The site on this bacterial DUF4242 domain-containing protein poses a mixed chemical problem. Its glycine-rich loops offer a binder mostly polar backbone, while the isoleucine, leucine, proline and phenylalanine side chains around them offer hydrophobic surface.

The target sequence is: MKTIQIILVLIVFTMHYTQAQQKNQSAIKNNDSMKTYVIERIIPGAGNLTPEQLKAISQTSCTVLKEMGPRISWQHSYVTGDKVYCVYKAENKETIDEHAKKGGFPANSVNEVATIISPVTAEQ

The starting binder is a nanobody, numbered sequentially rather than by an antibody convention: EVQLVESGGGLVQPGRSLTLSCAASGFTIDSDVLGWYRQAPGKQRELVAAIGKDKIQYADSVKGRFTISRDNAKNSIYLQMNSLRPEDTALYYCAAFRLRSLRTYWGQGTQVTVSS

In silico complex, binder last:
């Protein structure tokens, strides 16, 4: 009786451990399948938007992203005089286009990031 | 239906002046950001001037020569273009970014040609 109970406990523990590893590997694989995009948006007078207006725009973007789920993730955006350059992670370009369509945001170009460089790159 | 209709383009001699108008319909411009863009043959479309709630922005190439203005009562924006040069020759577009829809709307453009 004790030997059978120990075996059953080990089997259950092994099954839970294996299940946790599969979930972790799936999460890692999903992150590896995400691509980084830079989206150029032509917005006349973007640099003249107030902090309150930028907050409202950001809230709309987050609402759309919540509806779309984990297949798209907003990293940050650079607001210039008349353009906004948005950095997103997404499964593919079609997902980026879907976000733009649902939110109304212009997506004048969508470019997949091949690599990122910085001053650290000069030291490698 | 949101529409932007440009007018006032034409052929002018260098050094002369021209005023462009953009009439908006389907929305009121008083809460939105609007601007003038231009596109010369073989070049990319570029911002000329933009007007927001509190701020005005000009491209460096037109500062001191061009003035953007807004008339909320006429639901229109204007571009006063003084001291025109041949390099100002372009198709001029009115554009609006509407905060309610988060969309950029474009007019069909009006041609300005500066030539002797």

All structures and binding outcomes here are computed predictions, not measurements. At the start, the binder's CDR3 lies across target I42, I43 and P44, the helix bearing Q53, I57 and T60, and the loop at G104 and F105. CDR1 meets the target loop from P44 to L49, CDR2 reaches target N48 and G81, and the framework covers target I42 and D82. Each candidate is made from the incumbent, the best design so far, and compared with it.

The first candidate is F97M, at a CDR3 phenylalanine that rests against target I43, P44 and I57. With F97M in place, the binder appears in the model to underperform the incumbent by a wide margin. No reliable pose emerges, so methionine's contacts are unknown. A flexible chain is probably a poor substitute for a broad ring spanning the target's loop and helix. F97 stays.

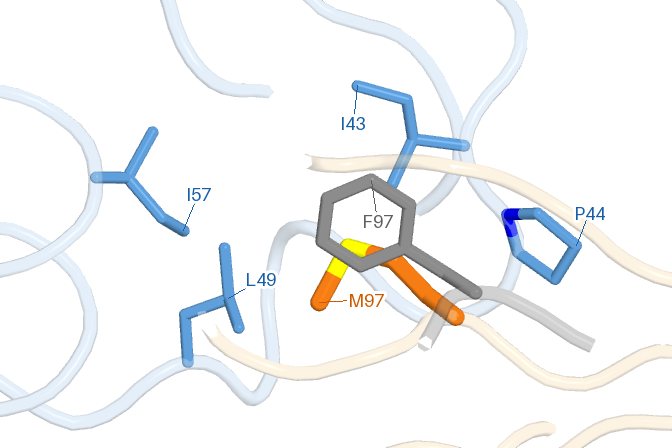
Binder mutation F97M is shown with the old side chain in gray, the new one in orange, and target I43, P44, L49 and I57 in blue. Here and below, any dashes link polar atoms that lie close in one sampled model; the text goes by what most predictions agree on, which may be fewer bonds.

R103G removes a CDR3 side chain that lies against target G104. With R103G, the binder may well bind less avidly, according to the prediction. The model cannot place this variant with confidence. Lost contact and the extra backbone freedom of glycine are both plausible causes, and the incumbent stands.

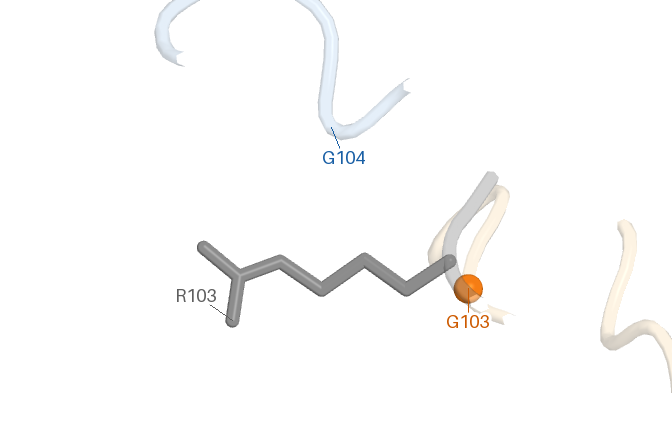
Binder mutation R103G is shown beside target G104.

S101D puts an acid at a CDR3 position that only grazes target G103 and G104. Predicted binding strength for the S101D variant seems far higher than for the incumbent. Aspartate grazes the same glycines, and binder K53 picks up a contact with target T50, which hardly explains so large a gain. The carboxylate may steady CDR3 or act electrostatically at a distance. S101D is carried forward.

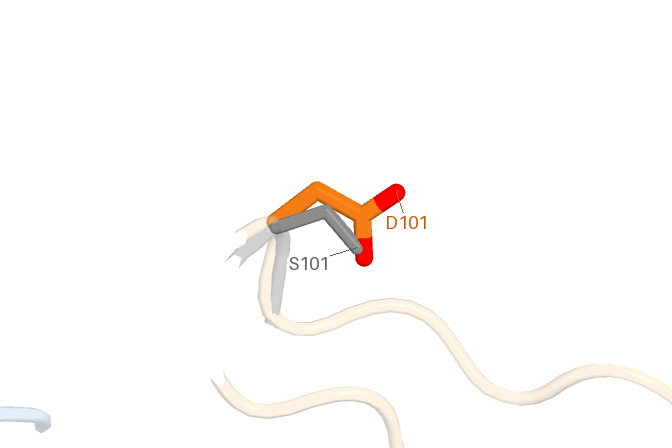
Binder mutation S101D is shown with no target residue near enough to draw.

V33N changes a CDR1 valine that sits against target P44, G45 and L49. It yields a binder that is predicted to grip the target more firmly than the incumbent does. Asparagine keeps contact with target G45 and hydrogen bonds to the backbone of P44 and G45. Elsewhere, binder S31 loses a backbone hydrogen bond to target Q53, and binder Y37 and K53 lose their respective contacts with target P44 and T50. Pairing an amide with the loop's available backbone apparently outweighs those losses, and V33N joins S101D.

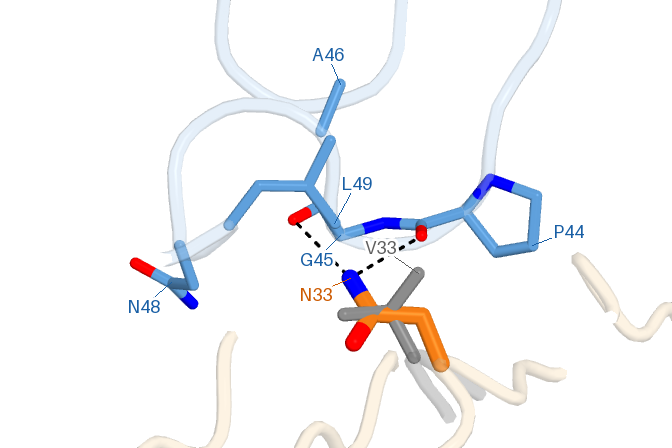
Binder mutation V33N is shown with target P44, G45, A46, N48 and L49.

G52A adds a methyl group to a CDR2 glycine that has no lasting contact with the target. By the model's reckoning, the G52A variant is a much weaker binder than the incumbent. Alanine merely brushes target N48, so the contacts leave the loss unexplained. CDR2 may need glycine's small size or its unusual backbone angles here, and G52 stays.

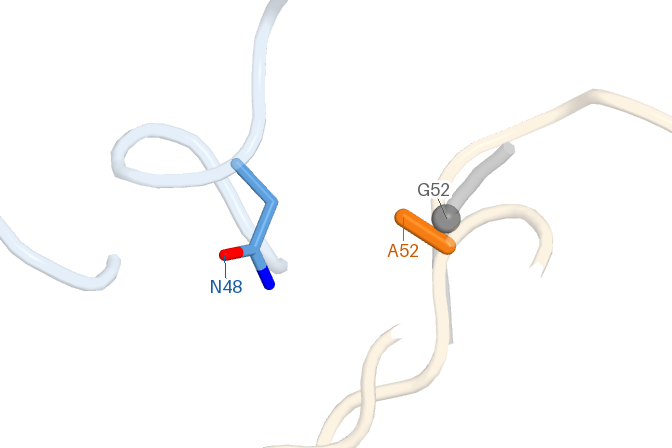
Binder mutation G52A is shown near target N48.

L102E introduces a charge where a CDR3 leucine nestles against target I57, T60 and F105. With L102E in place, the modelled binder appears to underperform the incumbent. Glutamate keeps the same neighbors and adds a hydrogen bond to target T60. Binder L99 also gains contact with target I57, while binder N33 loses its packing against target G45. The new bond probably cannot repay the cost of stripping water from a carboxylate in a largely hydrophobic patch, and leucine is retained.

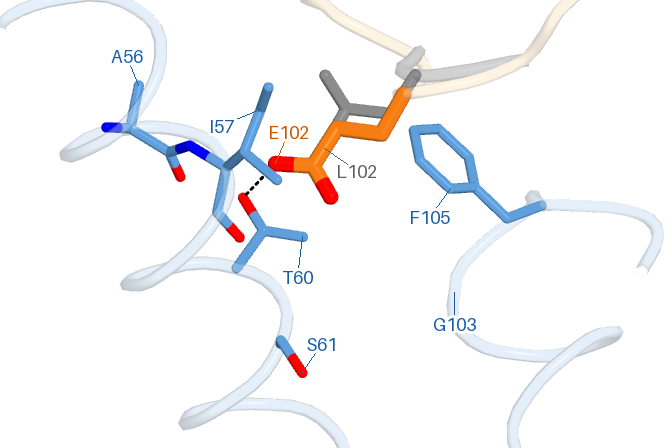
Binder mutation L102E is shown among target A56, I57, T60, S61, G103 and F105.

N33L/D54K/F97W/D101W alters every CDR. In the incumbent, N33 bonds to the backbone of target P44 and G45, and F97 meets target I43, P44 and I57. Binder D101 skims target G103 and G104, and binder D54 has no regular partner. With these mutations, the prediction is that the binder may well bind far less avidly. There is no trustworthy pose to inspect. Losing the amide, losing the acids or adding bulky indoles could each contribute, and none of the mutations is kept.

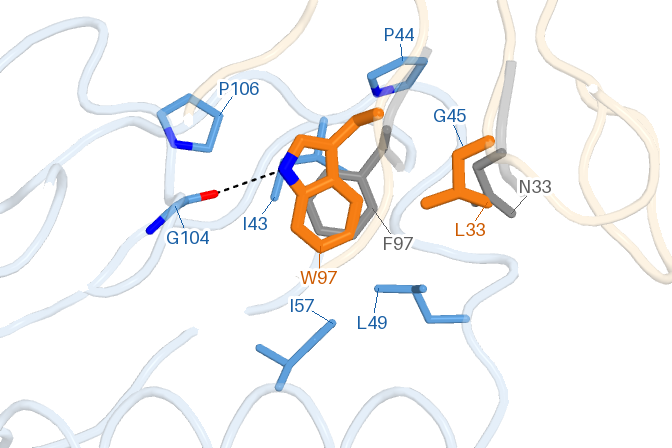
Binder mutations F97W and N33L are shown with target I43, P44, G45, L49, I57, G104 and P106.

D101G removes the CDR3 aspartate that lightly touches target G103 and G104. Computed binding strength for the D101G variant seems far lower than for the incumbent. Glycine makes similarly faint contact with those residues and with target F105. Binder L99 gains target I57, and binder N33 stops packing against target G45. Such modest shifts suggest that aspartate works through charge or loop conformation more than direct contact. D101 stays.

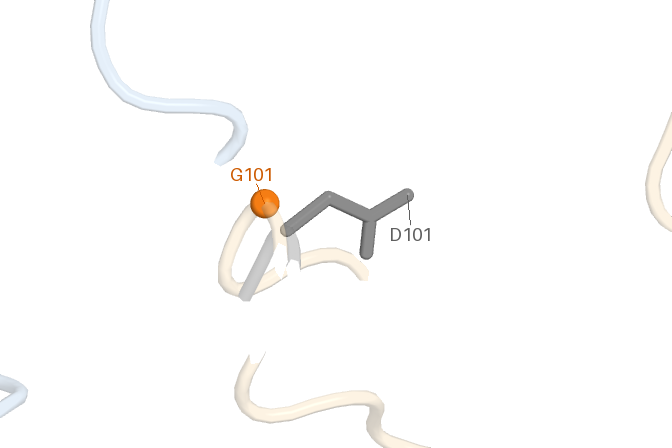
Binder mutation D101G is shown with no target residue in drawing range.

D30S replaces a CDR1 aspartate that has no persistent target contact. It yields a binder expected to grip the target about as firmly as the incumbent does. Serine finds no partner either, which suggests that this charge matters little to the interface. The incumbent is unchanged.

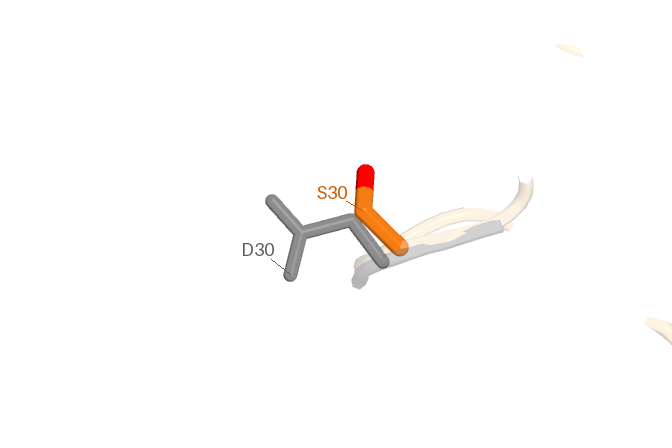
Binder mutation D30S is shown without any nearby target residue.

N33Y/L34F/A96V/L102V combines changes in CDR1 and CDR3. Binder N33 bonds to the backbone of target P44 and G45, binder L34 and A96 just reach target P44, and binder L102 covers target I57, T60 and F105. By the model's reckoning, this variant is a far weaker binder than the incumbent. Tyrosine lies against target P44, G45 and N48 without the backbone bonds, and binder V102 no longer reaches target T60. Binder F34 and V96 remain marginal, while Y37 and T104 gain contact with target P44. The lost bonds and shorter reach are plausible causes, though neither is isolated, and the set is dropped.

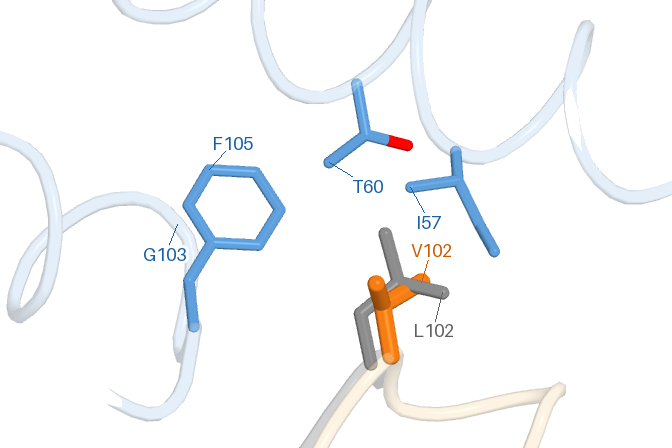
Binder mutation L102V is shown with target I57, T60, G103 and F105.

D32N/K53G/L99F/R103T spans all the CDRs. Binder D32 and K53 have no stable target contact, and L99 leans on target Q53. Binder R103 touches target G104 and hydrogen bonds to the backbone of target K101. With these mutations in place, the binder appears in the prediction to outbind the incumbent. Phenylalanine reaches target L49 as well as Q53, and threonine hydrogen bonds to the backbone of target G104. Some packing is lost, between binder N33 and target G45 and between binder F97 and target P44. Wider hydrophobic cover and a backbone bond from a short side chain could explain the gain, but no single mutation can be credited. All four are carried forward.

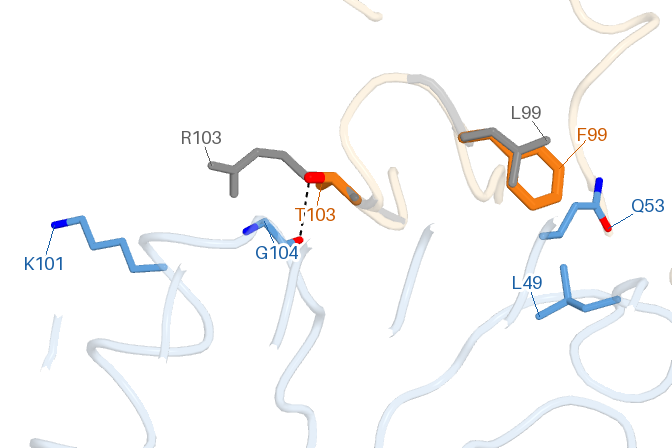
Binder mutations L99F and R103T are shown with target L49, Q53, K101 and G104.

The next candidate is A50I/F97Y/T103L/T104I. In CDR2, A50 brushes target G45, and in CDR3, F97 rests on target I43 and I57. Binder T103 and T104 bond to the backbone of target G104 and I42 respectively, with T104 also touching target P106. With this set, the modelled binder may well bind far less avidly. Its placement is too uncertain to give contacts. Neither leucine nor isoleucine can replace a threonine hydroxyl, though crowding at binder position 50 or 97 could also be responsible. The incumbent stands.

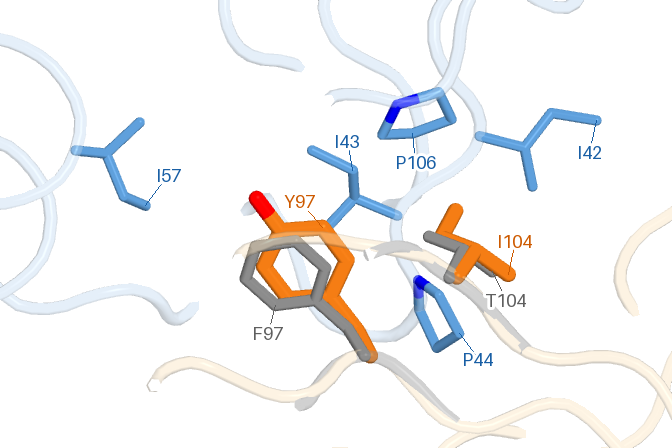
Binder mutations T104I and F97Y are laid onto the earlier design's pose, with target I42, I43, P44, I57 and P106.

G35A/F99V/D101E/T104R changes CDR1 and CDR3. Binder G35 grazes target P44, and D101 grazes target G103 and G104. Binder F99 covers target L49 and Q53, while T104 bonds to the backbone of target I42 and touches target P106. Predicted binding strength for this variant seems far lower than for the incumbent.

Binder A35 and V99 keep their predecessors' partners. Arginine does too, adding contact with target P44 and a hydrogen bond to target N108, and binder K55 and Q57 gain bonds to target N48. However, binder E101 has no lasting contact, F97 loses target I57, and T103 loses its bond to target G104. The seating of CDR3 may matter more than the added bonds, but the responsible mutation is unknown and none is kept.

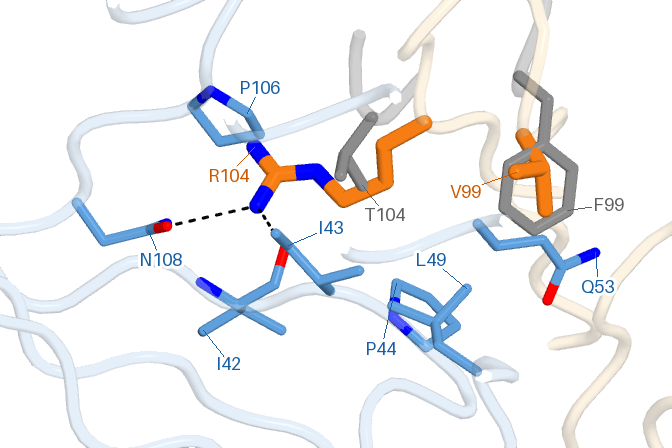
Binder mutations T104R and F99V are shown with target I42, I43, P44, L49, Q53, P106 and N108.

In N33I/A50N/Q57I/L102T, amides become hydrophobic residues and hydrophobic residues become polar. Binder N33 bonds to the backbone of target P44 and G45 and rests against P44, while Q57 in CDR2 bonds to the backbone of target G81. Binder A50 skims target G45, and L102 meets target I57, T60 and F105. The set yields a binder predicted to grip far less firmly than the incumbent. The model settles on no dependable pose. Mismatched polarity at several places is a reasonable inference, and the set is discarded.

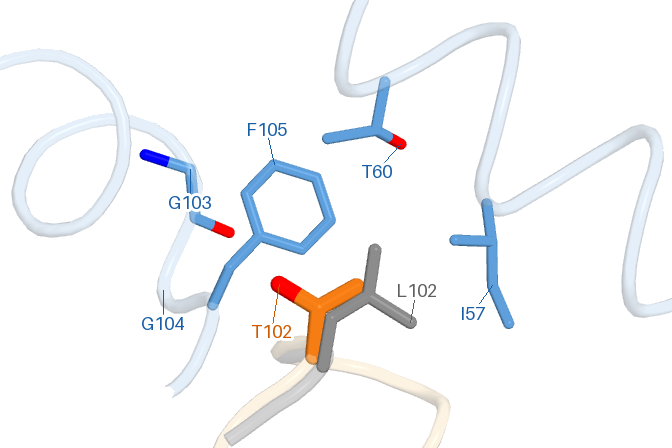
Binder mutation L102T is laid onto the earlier design's pose, with target I57, T60, G103, G104 and F105.

D101S restores the starting serine where aspartate lightly touches target G103 and G104. By the model's reckoning, the D101S variant is a much weaker binder than the incumbent. Serine holds no consistent contact and the pose shifts, with binder Q57 losing its bond to target G81 and binder T104 leaving target P106. These remote effects suggest that aspartate helps set how the whole binder sits, although the mechanism remains unclear. D101 is retained.

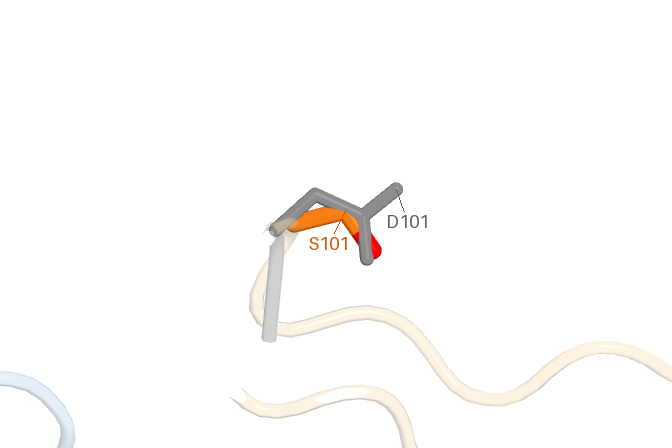
Binder mutation D101S is shown with the old binder laid onto the new pose and no target residue close enough to draw.

D30S returns on the current incumbent, where this CDR1 aspartate still has no regular target partner. With D30S in place, the modelled binder appears to match the incumbent. Serine again makes no lasting contact, as befits a position outside the interface, and D30 remains.

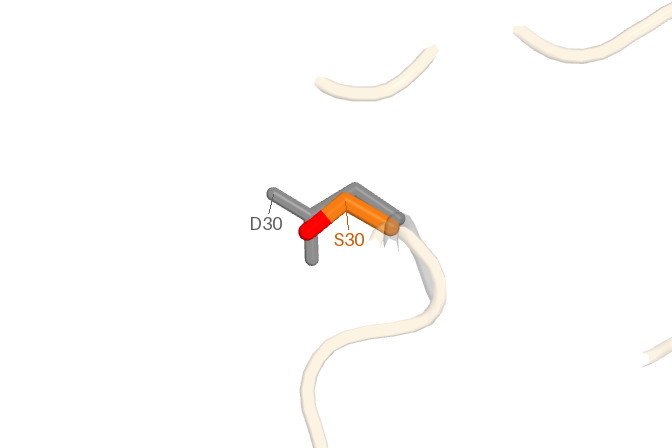
Binder mutation D30S is shown with no target residue near enough to include.

The best design overall is D32N/V33N/K53G/L99F/S101D/R103T. It has a confidently modelled interface and is predicted to bind far better than the starting nanobody.

Its sequence is: EVQLVESGGGLVQPGRSLTLSCAASGFTIDSNNLGWYRQAPGKQRELVAAIGGDKIQYADSVKGRFTISRDNAKNSIYLQMNSLRPEDTALYYCAAFRFRDLTTYWGQGTQVTVSS

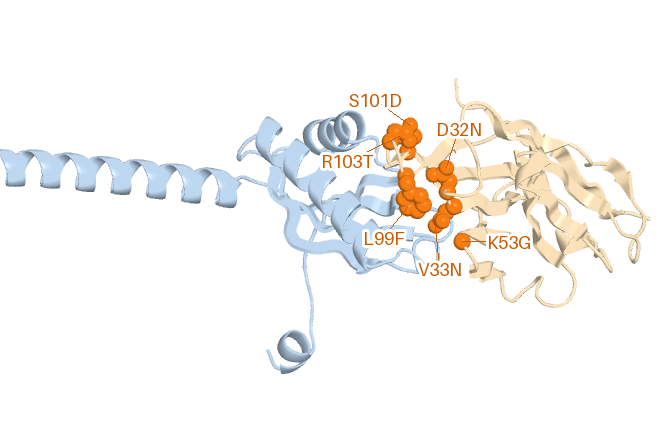
The whole final complex is shown with the target in pale blue, the binder in pale orange, and side chains that differ from the start as orange spheres.

The predictions favor hydrophobic side chains over the target's nonpolar patches: binder F97 on target I43 and I57, F99 on target L49 and neighboring Q53, and L102 on target I57, T60 and F105. Against target backbone they favor neutral polar side chains: binder N33 for target P44 and G45, Q57 for target G81, T103 for target G104, and T104 for target I42. Single mutations support binder N33, F97 and L102, whereas the others rest on contacts and combined changes. Framework residues Y37, L47 and W106 complete the interface around target I42 and D82 but remain untested.

The predictions also strongly favor aspartate at binder position 101 and glycine at 52, despite their scant contact, while position 30 accepts aspartate or serine. They argue against methionine at binder position 97, glutamate at 102, glycine at 103, alanine at 52, and glycine or serine at 101. An added hydrogen bond is not enough by itself, and the favored designs match polarity to each part of the site while keeping CDR3 seated.